Student: The target is UPF0102 protein DCP55_06445 from a Chitinophagaceae bacterium.

Target sequence: MTSHIETGKKGEMLAANWLSQQGYIVIYKNWRFGKLEIDLIALHNEFIHFIEVKTRTTTRCGGPELSVNYKKFIHFQRASQSFLALHKKYKWVQYDVVAVTLVPEQEPIVELFSDVYF

Starting binder sequence: MSFNEVRREAARVAIELFEGMRDMSPEERKEYAERRLEEIKEEAAREIDDPEEAEVFYYLVAHFLKKLLRAFEVGTAEELLEKLERRRRE

Co-folded model of the target and the binder:
């Protein structure tokens, strides 16, 4: 039986591989700085992308991956500011969500939701 | 205010700032944007009672404006401006 941790790790691996196939350069997986965590950090078209990966086991349309709130934005903003302070060459920031749907015995579905706070 | 209400107001401010700098040189736009964003940060801290709301408002304005300015430099600002206009009207 796959645990939530193992399912999440599989989802992150699939998201990183899928992004690479789309021309993204994944530069960090599970980036940490103090209490700040980002699932994936990738470069694409001179933008540094801060990416949350959401793994689910249903094909439900819409929902929480498109939901935004103060807490999520503040966490992303604080993480991106810390990252940019450490890596001064990056100027342009984007916040994305990648949803990975894992249904047993079916091909995984990977969806990118670009710039979710814009 | 809700997050979407703050986002709507931030979009309004970012659009106004961007439209006011269209005729500036790239260097003038950069200097103007930096000065105005600093002023907005200070104004938000003084005028918005909830510190988290003030922080979110400021960073949304900054994020929207910086994306608009980058898109303007490469000739693709119309698409982003239309998206922000929808935010402002909603």
């Amino acid at each position: 039986m796959t645990s939530h941790i193992e399912t999440g790790k599989k989802g992150e691996m699939l998201a990183a591989n899928w992004l690479s196939q789309q021309g993204y350069i994944v530069i960090y997986k599970n980036w940490r700085f103090g209490k700040l965590e980002i699932d994936l950090i990738a470069l694409h078209n001179e933008f540094i992308h801060f990416i949350e990966v959401k793994t689910r086991t249903t094909t439900r349309c819409g929902g929480p991956e498109l939901s935004v709130n103060y807490k999520k934005f503040i966490h992303f903003q604080r993480a991106s500011q810390s990252f940019l302070a450490l890596h001064k060459k990056y100027k342009w920031v984007q916040y994305d969500v990648v949803a990975v749907t894992l249904v047993p015995e079916q091909e995984p579905i990977v969806e990118l939701f670009s710039d979710v706070y814009f | 205010m809700s997050f979407n209400e703050v986002r709507r107001e931030a979009a309004r401010v970012a659009i106004e700032l961007f439209e006011g700098m269209r005729d500036m040189s790239p260097e003038e736009r950069k200097e103007y944007a930096e000065r105005r964003l600093e002023e907005i940060k200070e104004e938000a801290a003084r005028e918005i009672d909830d510190p988290e709301e003030a922080e979110v408002f400021y960073y949304l304005v900054a994020h929207f404006l910086k994306k608009l300015l980058r898109a303007f430099e490469v000739g693709t600002a119309e698409e982003l401006l239309e998206k922000l206009e929808r935010r402002r009207r909603e």

Tutor: All structures and outcomes here are computed predictions, not measurements.

Student: The first design makes F3R and L80I in the binder. What happens?

Tutor: Binder Phe3, in helix 1, rests against target Val68, Asn69, Tyr70, Phe73 and Tyr117, while Leu80, in helix 4, touches target Phe118. Predicted binding is reduced. Arg3 hydrogen-bonds to Val68 and Tyr70 but gives up Phe73 and Tyr117, whereas Ile80 still reaches Phe118. Losing the ring from that aromatic cluster is the likelier cause.

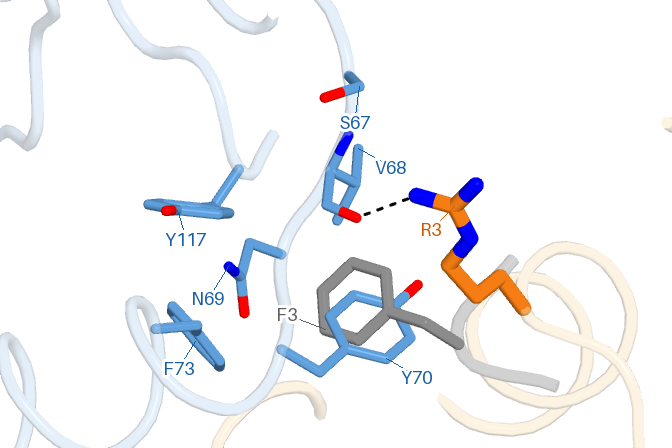
F3R, with the old side chain gray, the new one orange, and target residues including Val68, Tyr70, Phe73 and Tyr117 blue. Here and below, any dashes link polar atoms that lie close in one sampled model; the description keeps to bonds found in a majority of the models.

Student: Back on the starting design, what about R7E and K83Y?

Tutor: Binder Arg7, in helix 1, grazes target Val68 and Val116 through Phe118, and Lys83, in helix 4, lies against Phe118. The predicted effect is strongly negative. The binder cannot be placed reliably, so there are no new contacts to read. Removing two positive charges near the target's tail, which includes Asp115, may be unfavorable.

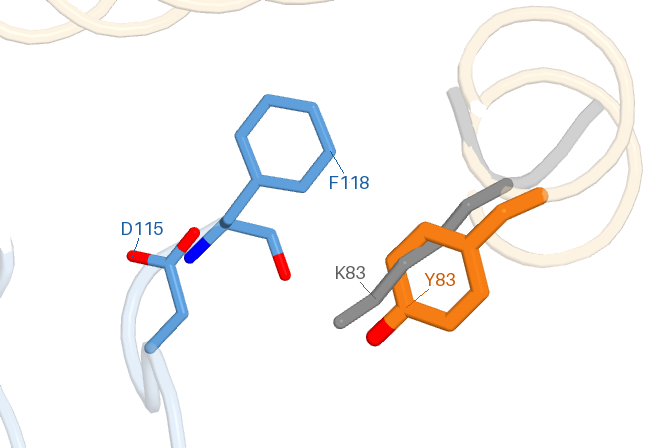
K83Y overlaid on the earlier design's pose, beside target Asp115 and Phe118.

Student: How do Y59E and H63F fare in helix 3?

Tutor: Binder Tyr59 touches target Phe73 and Gln77. His63 touches target Tyr95 and hydrogen-bonds to Asp115. Predicted binding is improved, making this the best design so far. Glu59 keeps both neighbors and adds a hydrogen bond to Gln77. Phe63 gives up the Asp115 bond but nestles among target Tyr95, Tyr117 and Phe118. A nonpolar ring plausibly suits that aromatic patch, though either substitution could contribute.

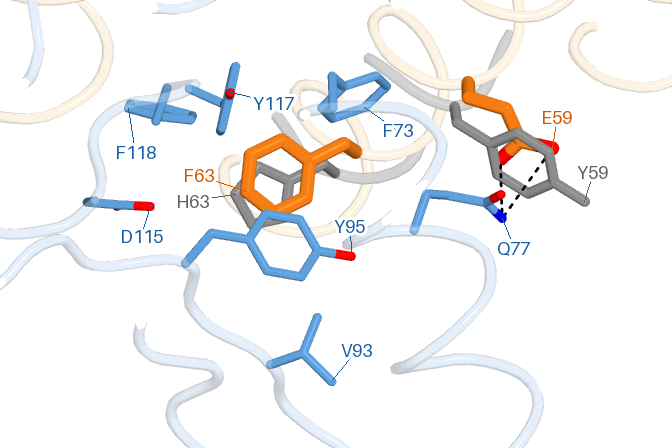
H63F and Y59E with target Phe73, Gln77, Tyr95, Tyr117 and Phe118.

Student: With those carried forward, what do M1L and E59T do?

Tutor: Binder Met1 hydrogen-bonds through its backbone to target Tyr70, and Glu59 contacts target Phe73 and Gln77. Predicted binding is essentially unchanged, and neither substitution is kept. Leu1 makes the same backbone bond, which needs no particular side chain. Thr59 loses the hydrogen bond to Gln77 but picks up target Ile74, perhaps an even trade.

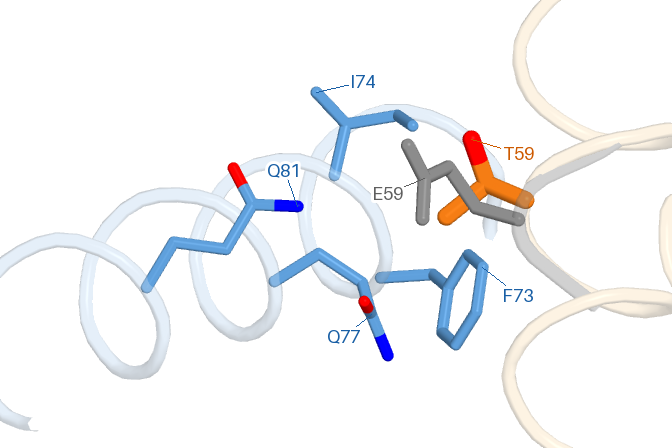
E59T with target Phe73, Ile74, Gln77 and Gln81.

Student: What about E34K with K67R?

Tutor: Binder Glu34, in helix 2, has no lasting contact with the target. Lys67, in helix 3, forms a salt bridge with target Asp115 and touches Phe118. The predicted effect is positive, and both substitutions join the best design so far. Arg67 keeps those contacts and adds target Phe47, while binder Lys83 gains its own salt bridge to Asp115. Lys34 stays clear of the interface, so arginine's broad, flat charged group is the likelier explanation, though it is not tested alone.

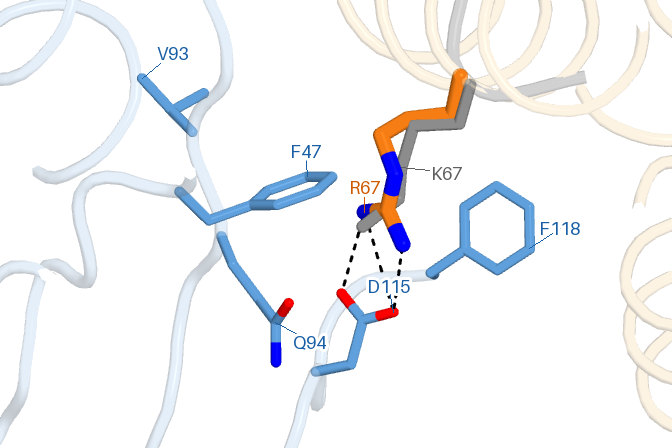
K67R with target Phe47, Asp115 and Phe118.

Student: And V56S with F63H?

Tutor: Binder Val56, in helix 3, sits against target Tyr70, Phe73 and Ile74, and Phe63 against target Tyr95, Tyr117 and Phe118. This pair reduces predicted binding. Ser56 retains only Tyr70, and His63 only Tyr95. Both substitutions make the helix face more polar, and the lost nonpolar packing probably accounts for the decline.

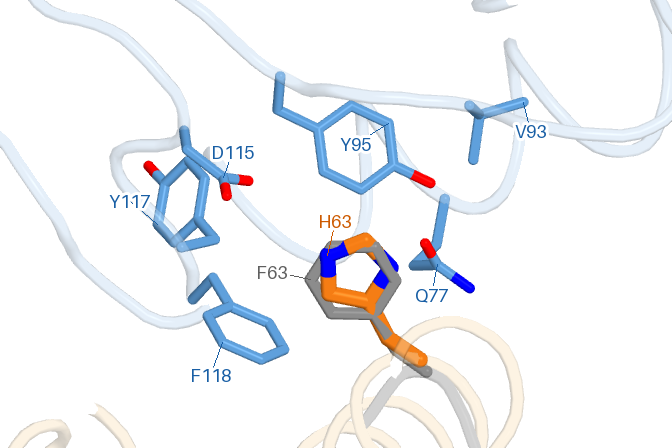
F63H with target Tyr95, Asp115, Tyr117 and Phe118.

Student: What follows from R67S and L80F?

Tutor: Binder Arg67 pairs with target Asp115 and touches Phe47 and Phe118, and binder Leu80 also meets Phe118. Predicted binding is greatly reduced, with no dependable arrangement of the complex. Serine cannot form the salt bridge, and a larger residue at 80 may crowd Phe118. Either could be responsible.

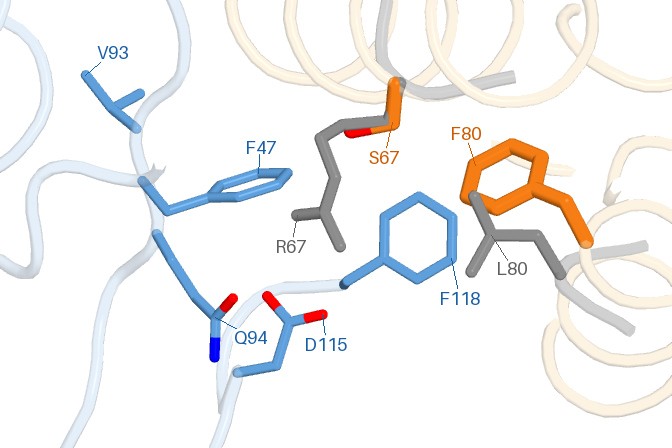
R67S and L80F overlaid on the earlier design's pose, near target Phe47, Asp115 and Phe118.

Student: How does the design with L60K and L84V do?

Tutor: Binder Leu60, in helix 3, contacts target Phe73, and binder Leu84, in helix 4, contacts target Phe118. There is a large negative predicted effect, and the binder's position is uncertain. Lysine would bring a charge against a nonpolar ring, while the shorter valine might leave a gap beside Phe118.

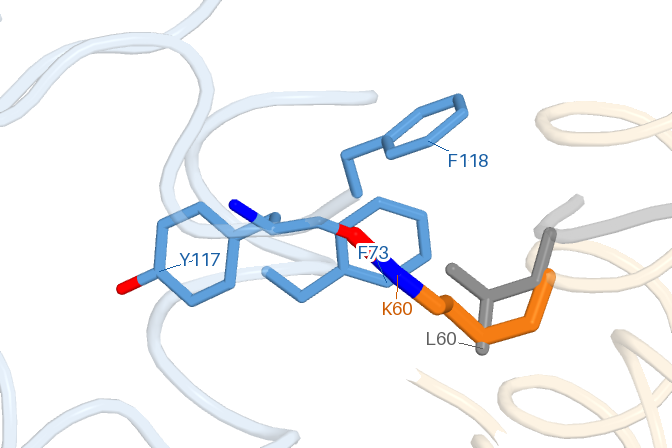
L60K with target Phe73, Tyr117 and Phe118.

Student: What do F3L and R87Q do?

Tutor: Binder Phe3 spans target Val68, Asn69, Tyr70, Phe73 and Tyr117. Arg87, in helix 4, lies along target Phe118 and hydrogen-bonds to its backbone. Predicted binding is sharply reduced. Gln87 preserves both interactions, but Leu3 reaches only Val68 and Tyr70, and elsewhere binder Phe63 loses Tyr117 and Arg67 loses target Phe47. As with F3R, this suggests the ring at 3 matters, although losing the charge at 87 may also cost something.

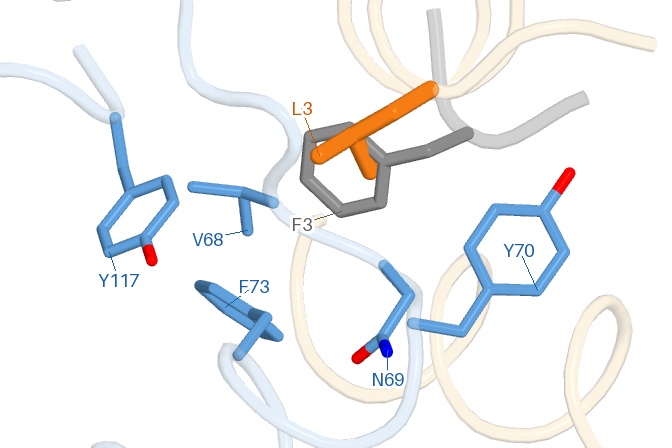
F3L with target Val68, Asn69, Tyr70, Phe73 and Tyr117.

Student: What about E55D and F63Y?

Tutor: Binder Glu55, in helix 3, forms a salt bridge with target Arg78, and Phe63 touches target Tyr95, Tyr117 and Phe118. The predicted effect is negative. The shorter Asp55 makes no consistent contact. Tyr63 gains a hydrogen bond to target Asp115 but loses Tyr117. The original His63 also had that bond and lacked that contact, so packing against all three rings may be worth more.

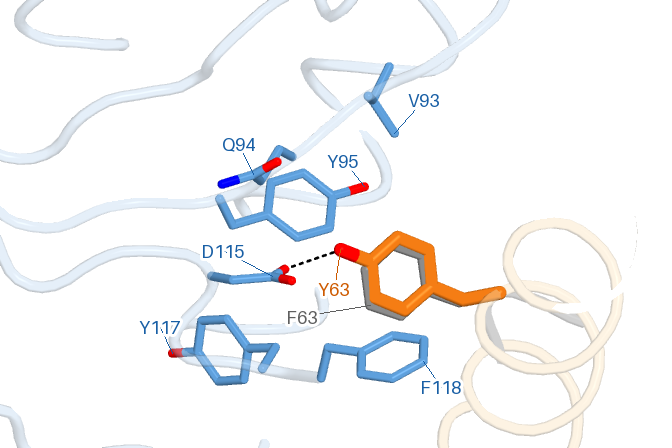
F63Y with target Tyr95, Asp115, Tyr117 and Phe118.

Student: And K83F with R87M, both in helix 4?

Tutor: Both original residues flank target Phe118, with Lys83 pairing with target Asp115 and Arg87 bonding to the Phe118 backbone. Predicted binding is much reduced, and no trustworthy pose emerges. Neither new side chain can make those polar interactions, which suggests that this edge needs more than hydrophobic cover.

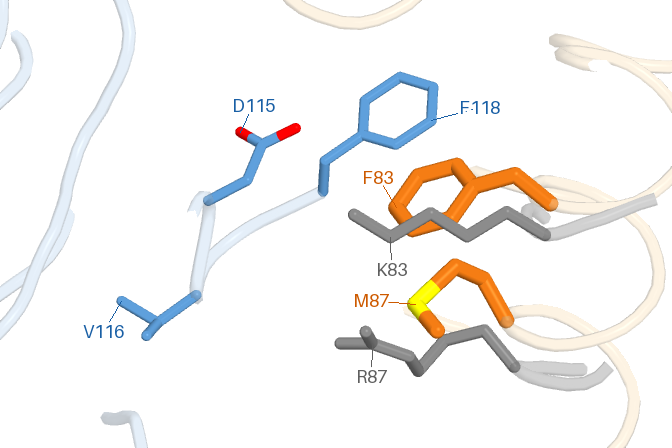
K83F and R87M overlaid on the earlier design's pose, with target Asp115, Val116 and Phe118.

Student: What happens with E55K and E59Q?

Tutor: Binder Glu55 pairs with target Arg78, while Glu59 touches target Phe73 and hydrogen-bonds to Gln77. Predicted binding is about unchanged, so the best design so far stands. Lys55 puts a positive charge near Arg78, and Gln59 keeps its packing without the hydrogen bond. Those two polar interactions appear dispensable, which also points toward Tyr63 as the problem in the E55D and F63Y design.

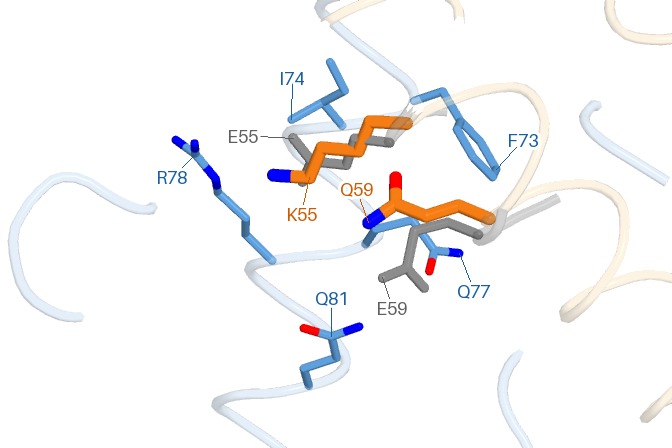
E59Q and E55K with target Phe73, Gln77 and Arg78.

Student: How about E59F and K66H?

Tutor: Binder Glu59 meets target Phe73 and Gln77, and Lys66, further along helix 3, just brushes target Trp92. Here predicted binding is reduced. Phe59 touches the same two residues without a hydrogen bond, and His66 remains marginal. Threonine and glutamine lack that bond too and are tolerated, so the contacts do not explain the result. An aromatic ring may suit 59 poorly, or the charge at 66 may matter.

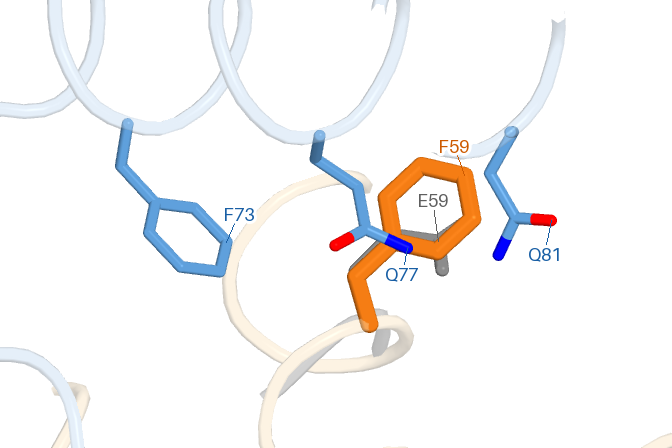
E59F with target Phe73, Gln77 and Gln81.

Student: What do R7E and F63L give?

Tutor: In the best design so far, binder Arg7 hydrogen-bonds to the backbone of target Val116, and Phe63 sits among target Tyr95, Tyr117 and Phe118. The predicted effect is strongly negative, leaving the pose unresolved. Glutamate cannot donate arginine's hydrogen bond, and leucine may fill the aromatic patch less well. Both designs containing R7E fare badly, but each has a second substitution.

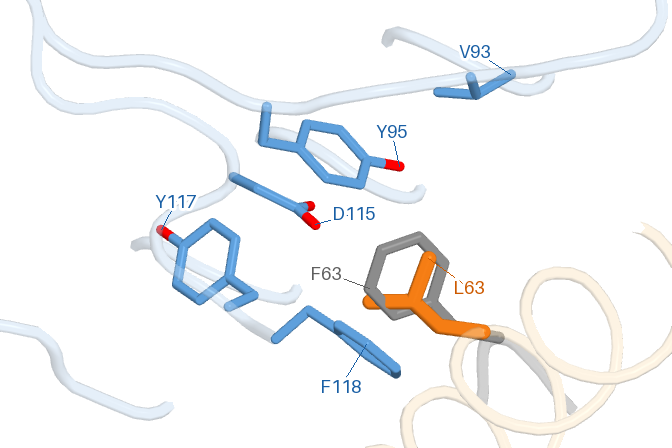
F63L with target Tyr95, Tyr117 and Phe118.

Student: What about F64V and L80G?

Tutor: Binder Phe64 and Leu80 press on target Phe118 from helices 3 and 4. Together the substitutions greatly reduce predicted binding, and the new contacts cannot be assigned. Shrinking both side chains probably dismantles the pocket around Phe118, and glycine may also destabilize its helix.

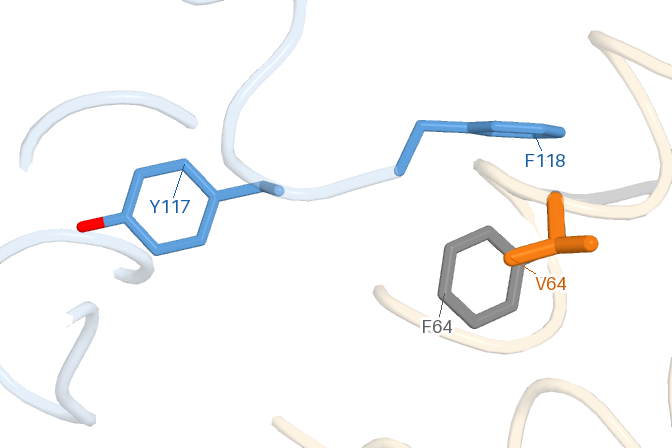
F64V overlaid on the earlier design's pose, beside target Tyr117 and Phe118.

Student: And E53D with F64N?

Tutor: Binder Glu53, in helix 3, touches target Tyr70, and Phe64 touches target Phe118. Predicted binding is reduced by a wide margin. Asp53 hardly reaches Tyr70, and Asn64 only skims target Tyr117 and Phe118. Binder Phe3 and Val56 also lose target Phe73, and Arg7 loses its bond to target Val116. Along with the F64V design, this suggests that 64 needs a large nonpolar side chain.

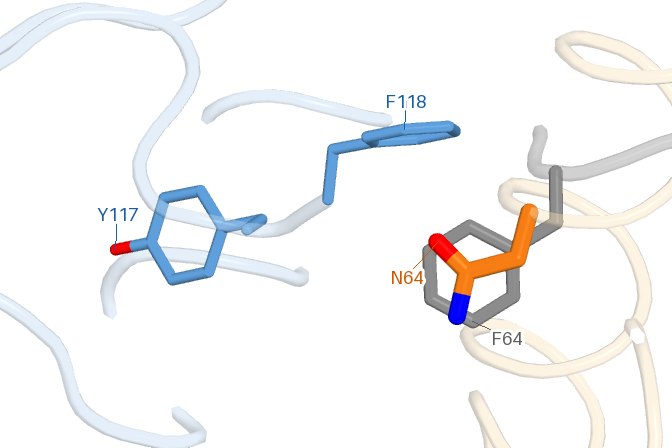
F64N with target Tyr117 and Phe118.

Student: How do V56W and L60V fare?

Tutor: Binder Val56 contacts target Tyr70, Phe73 and Ile74, and binder Leu60 shares Phe73. The predicted effect is large and negative. Val60 still touches Phe73, but Trp56 keeps only Tyr70 and Ile74. Binder Met1 loses its bond to Tyr70, Glu55 its salt bridge and Glu59 its contact with Phe73. Bulky tryptophan may shift how helix 3 sits, though the shorter residue at 60 could contribute.

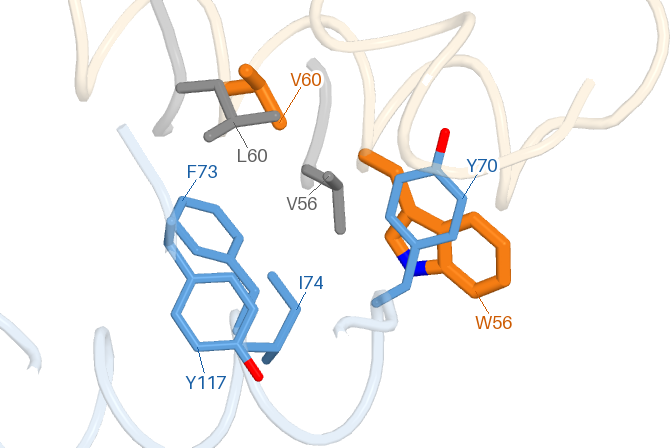
V56W and L60V with target Tyr70, Phe73, Ile74 and Tyr117.

Student: What happens with N4E and A14V in helix 1?

Tutor: Binder Asn4 only grazes target Val68, and Ala14 has no persistent target contact. Predicted binding is improved, and both substitutions are kept. Glu4 and Val14 engage the target no more than their predecessors, so direct contacts do not explain the gain. Elsewhere, binder Arg7 adds a hydrogen bond to the backbone of target Phe118, packing shifts around binder Val56 and Glu59, and binder Lys30 nears the like-charged target Lys91. A subtle repositioning of the helices is one possibility.

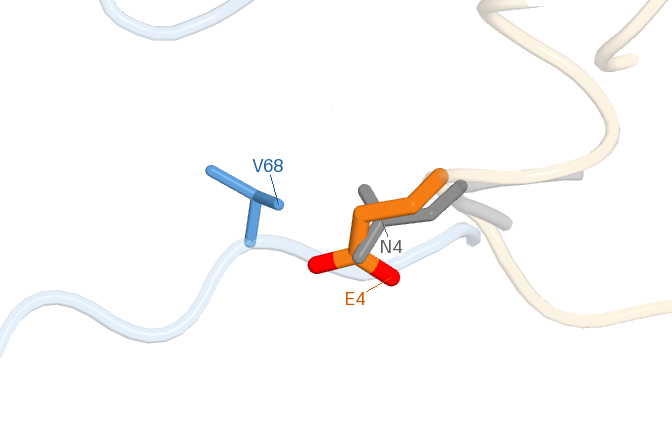
N4E beside target Val68.

Student: What about L60D and L84F?

Tutor: Binder Leu60 rests on target Phe73, and binder Leu84 on target Phe118. Predicted binding is greatly reduced, with no reliable placement of the binder. Like lysine earlier, aspartate at 60 would put a charge against a hydrophobic surface. Both designs also alter 84, however, so the two positions cannot be separated.

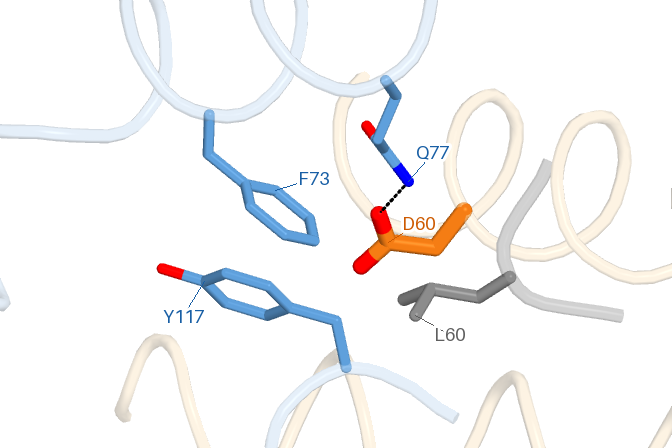
L60D with target Phe73, Gln77 and Tyr117.

Student: Which design is best overall?

Tutor: The one carrying N4E, A14V, E34K, Y59E, H63F and K67R. Its predicted binding is greatly improved over the start, and its interface is modelled with confidence.

Final sequence: MSFEEVRREAARVVIELFEGMRDMSPEERKEYAKRRLEEIKEEAAREIDDPEEAEVFYELVAFFLKRLLRAFEVGTAEELLEKLERRRRE

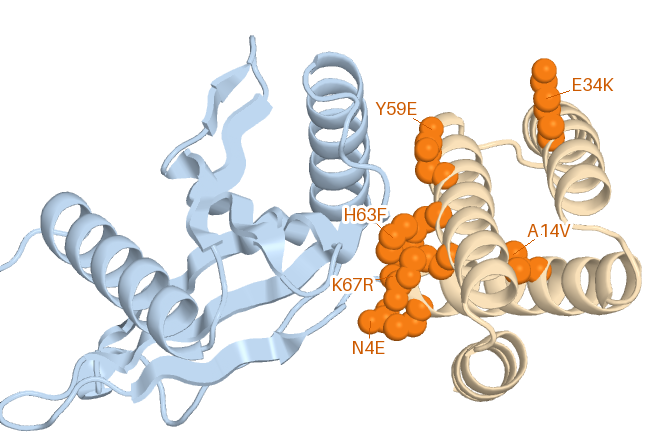
The whole final complex, with the target pale blue, the binder pale orange and side chains that differ from the start as orange spheres.

Student: So what does this target want from a binder?

Tutor: The predictions favor nonpolar cover for two aromatic patches. Binder Phe3, Val56 and Leu60 cover the region around target Tyr70 and Phe73. Binder Phe63 lies among target Tyr95, Tyr117 and Phe118, while binder Phe64, Leu80 and Leu84 help enclose Phe118.

They also favor positive side chains around that core. Binder Arg67 and Lys83 pair with target Asp115, and binder Arg7 and Arg87 bond to the backbone of the target's tail. Binder Arg70 pairs with target Glu46 but is never varied. Binder positions 1 and 55 appear tolerant, and 59 accepts glutamate, glutamine or threonine.

Because substitutions come in pairs, each preference is an inference. With that caution, the predictions favor keeping phenylalanine at 3, 63 and 64, and avoiding charge at 60, serine or tryptophan at 56, resizing the leucines at 80 and 84, and stripping positive charge from around the target's tail.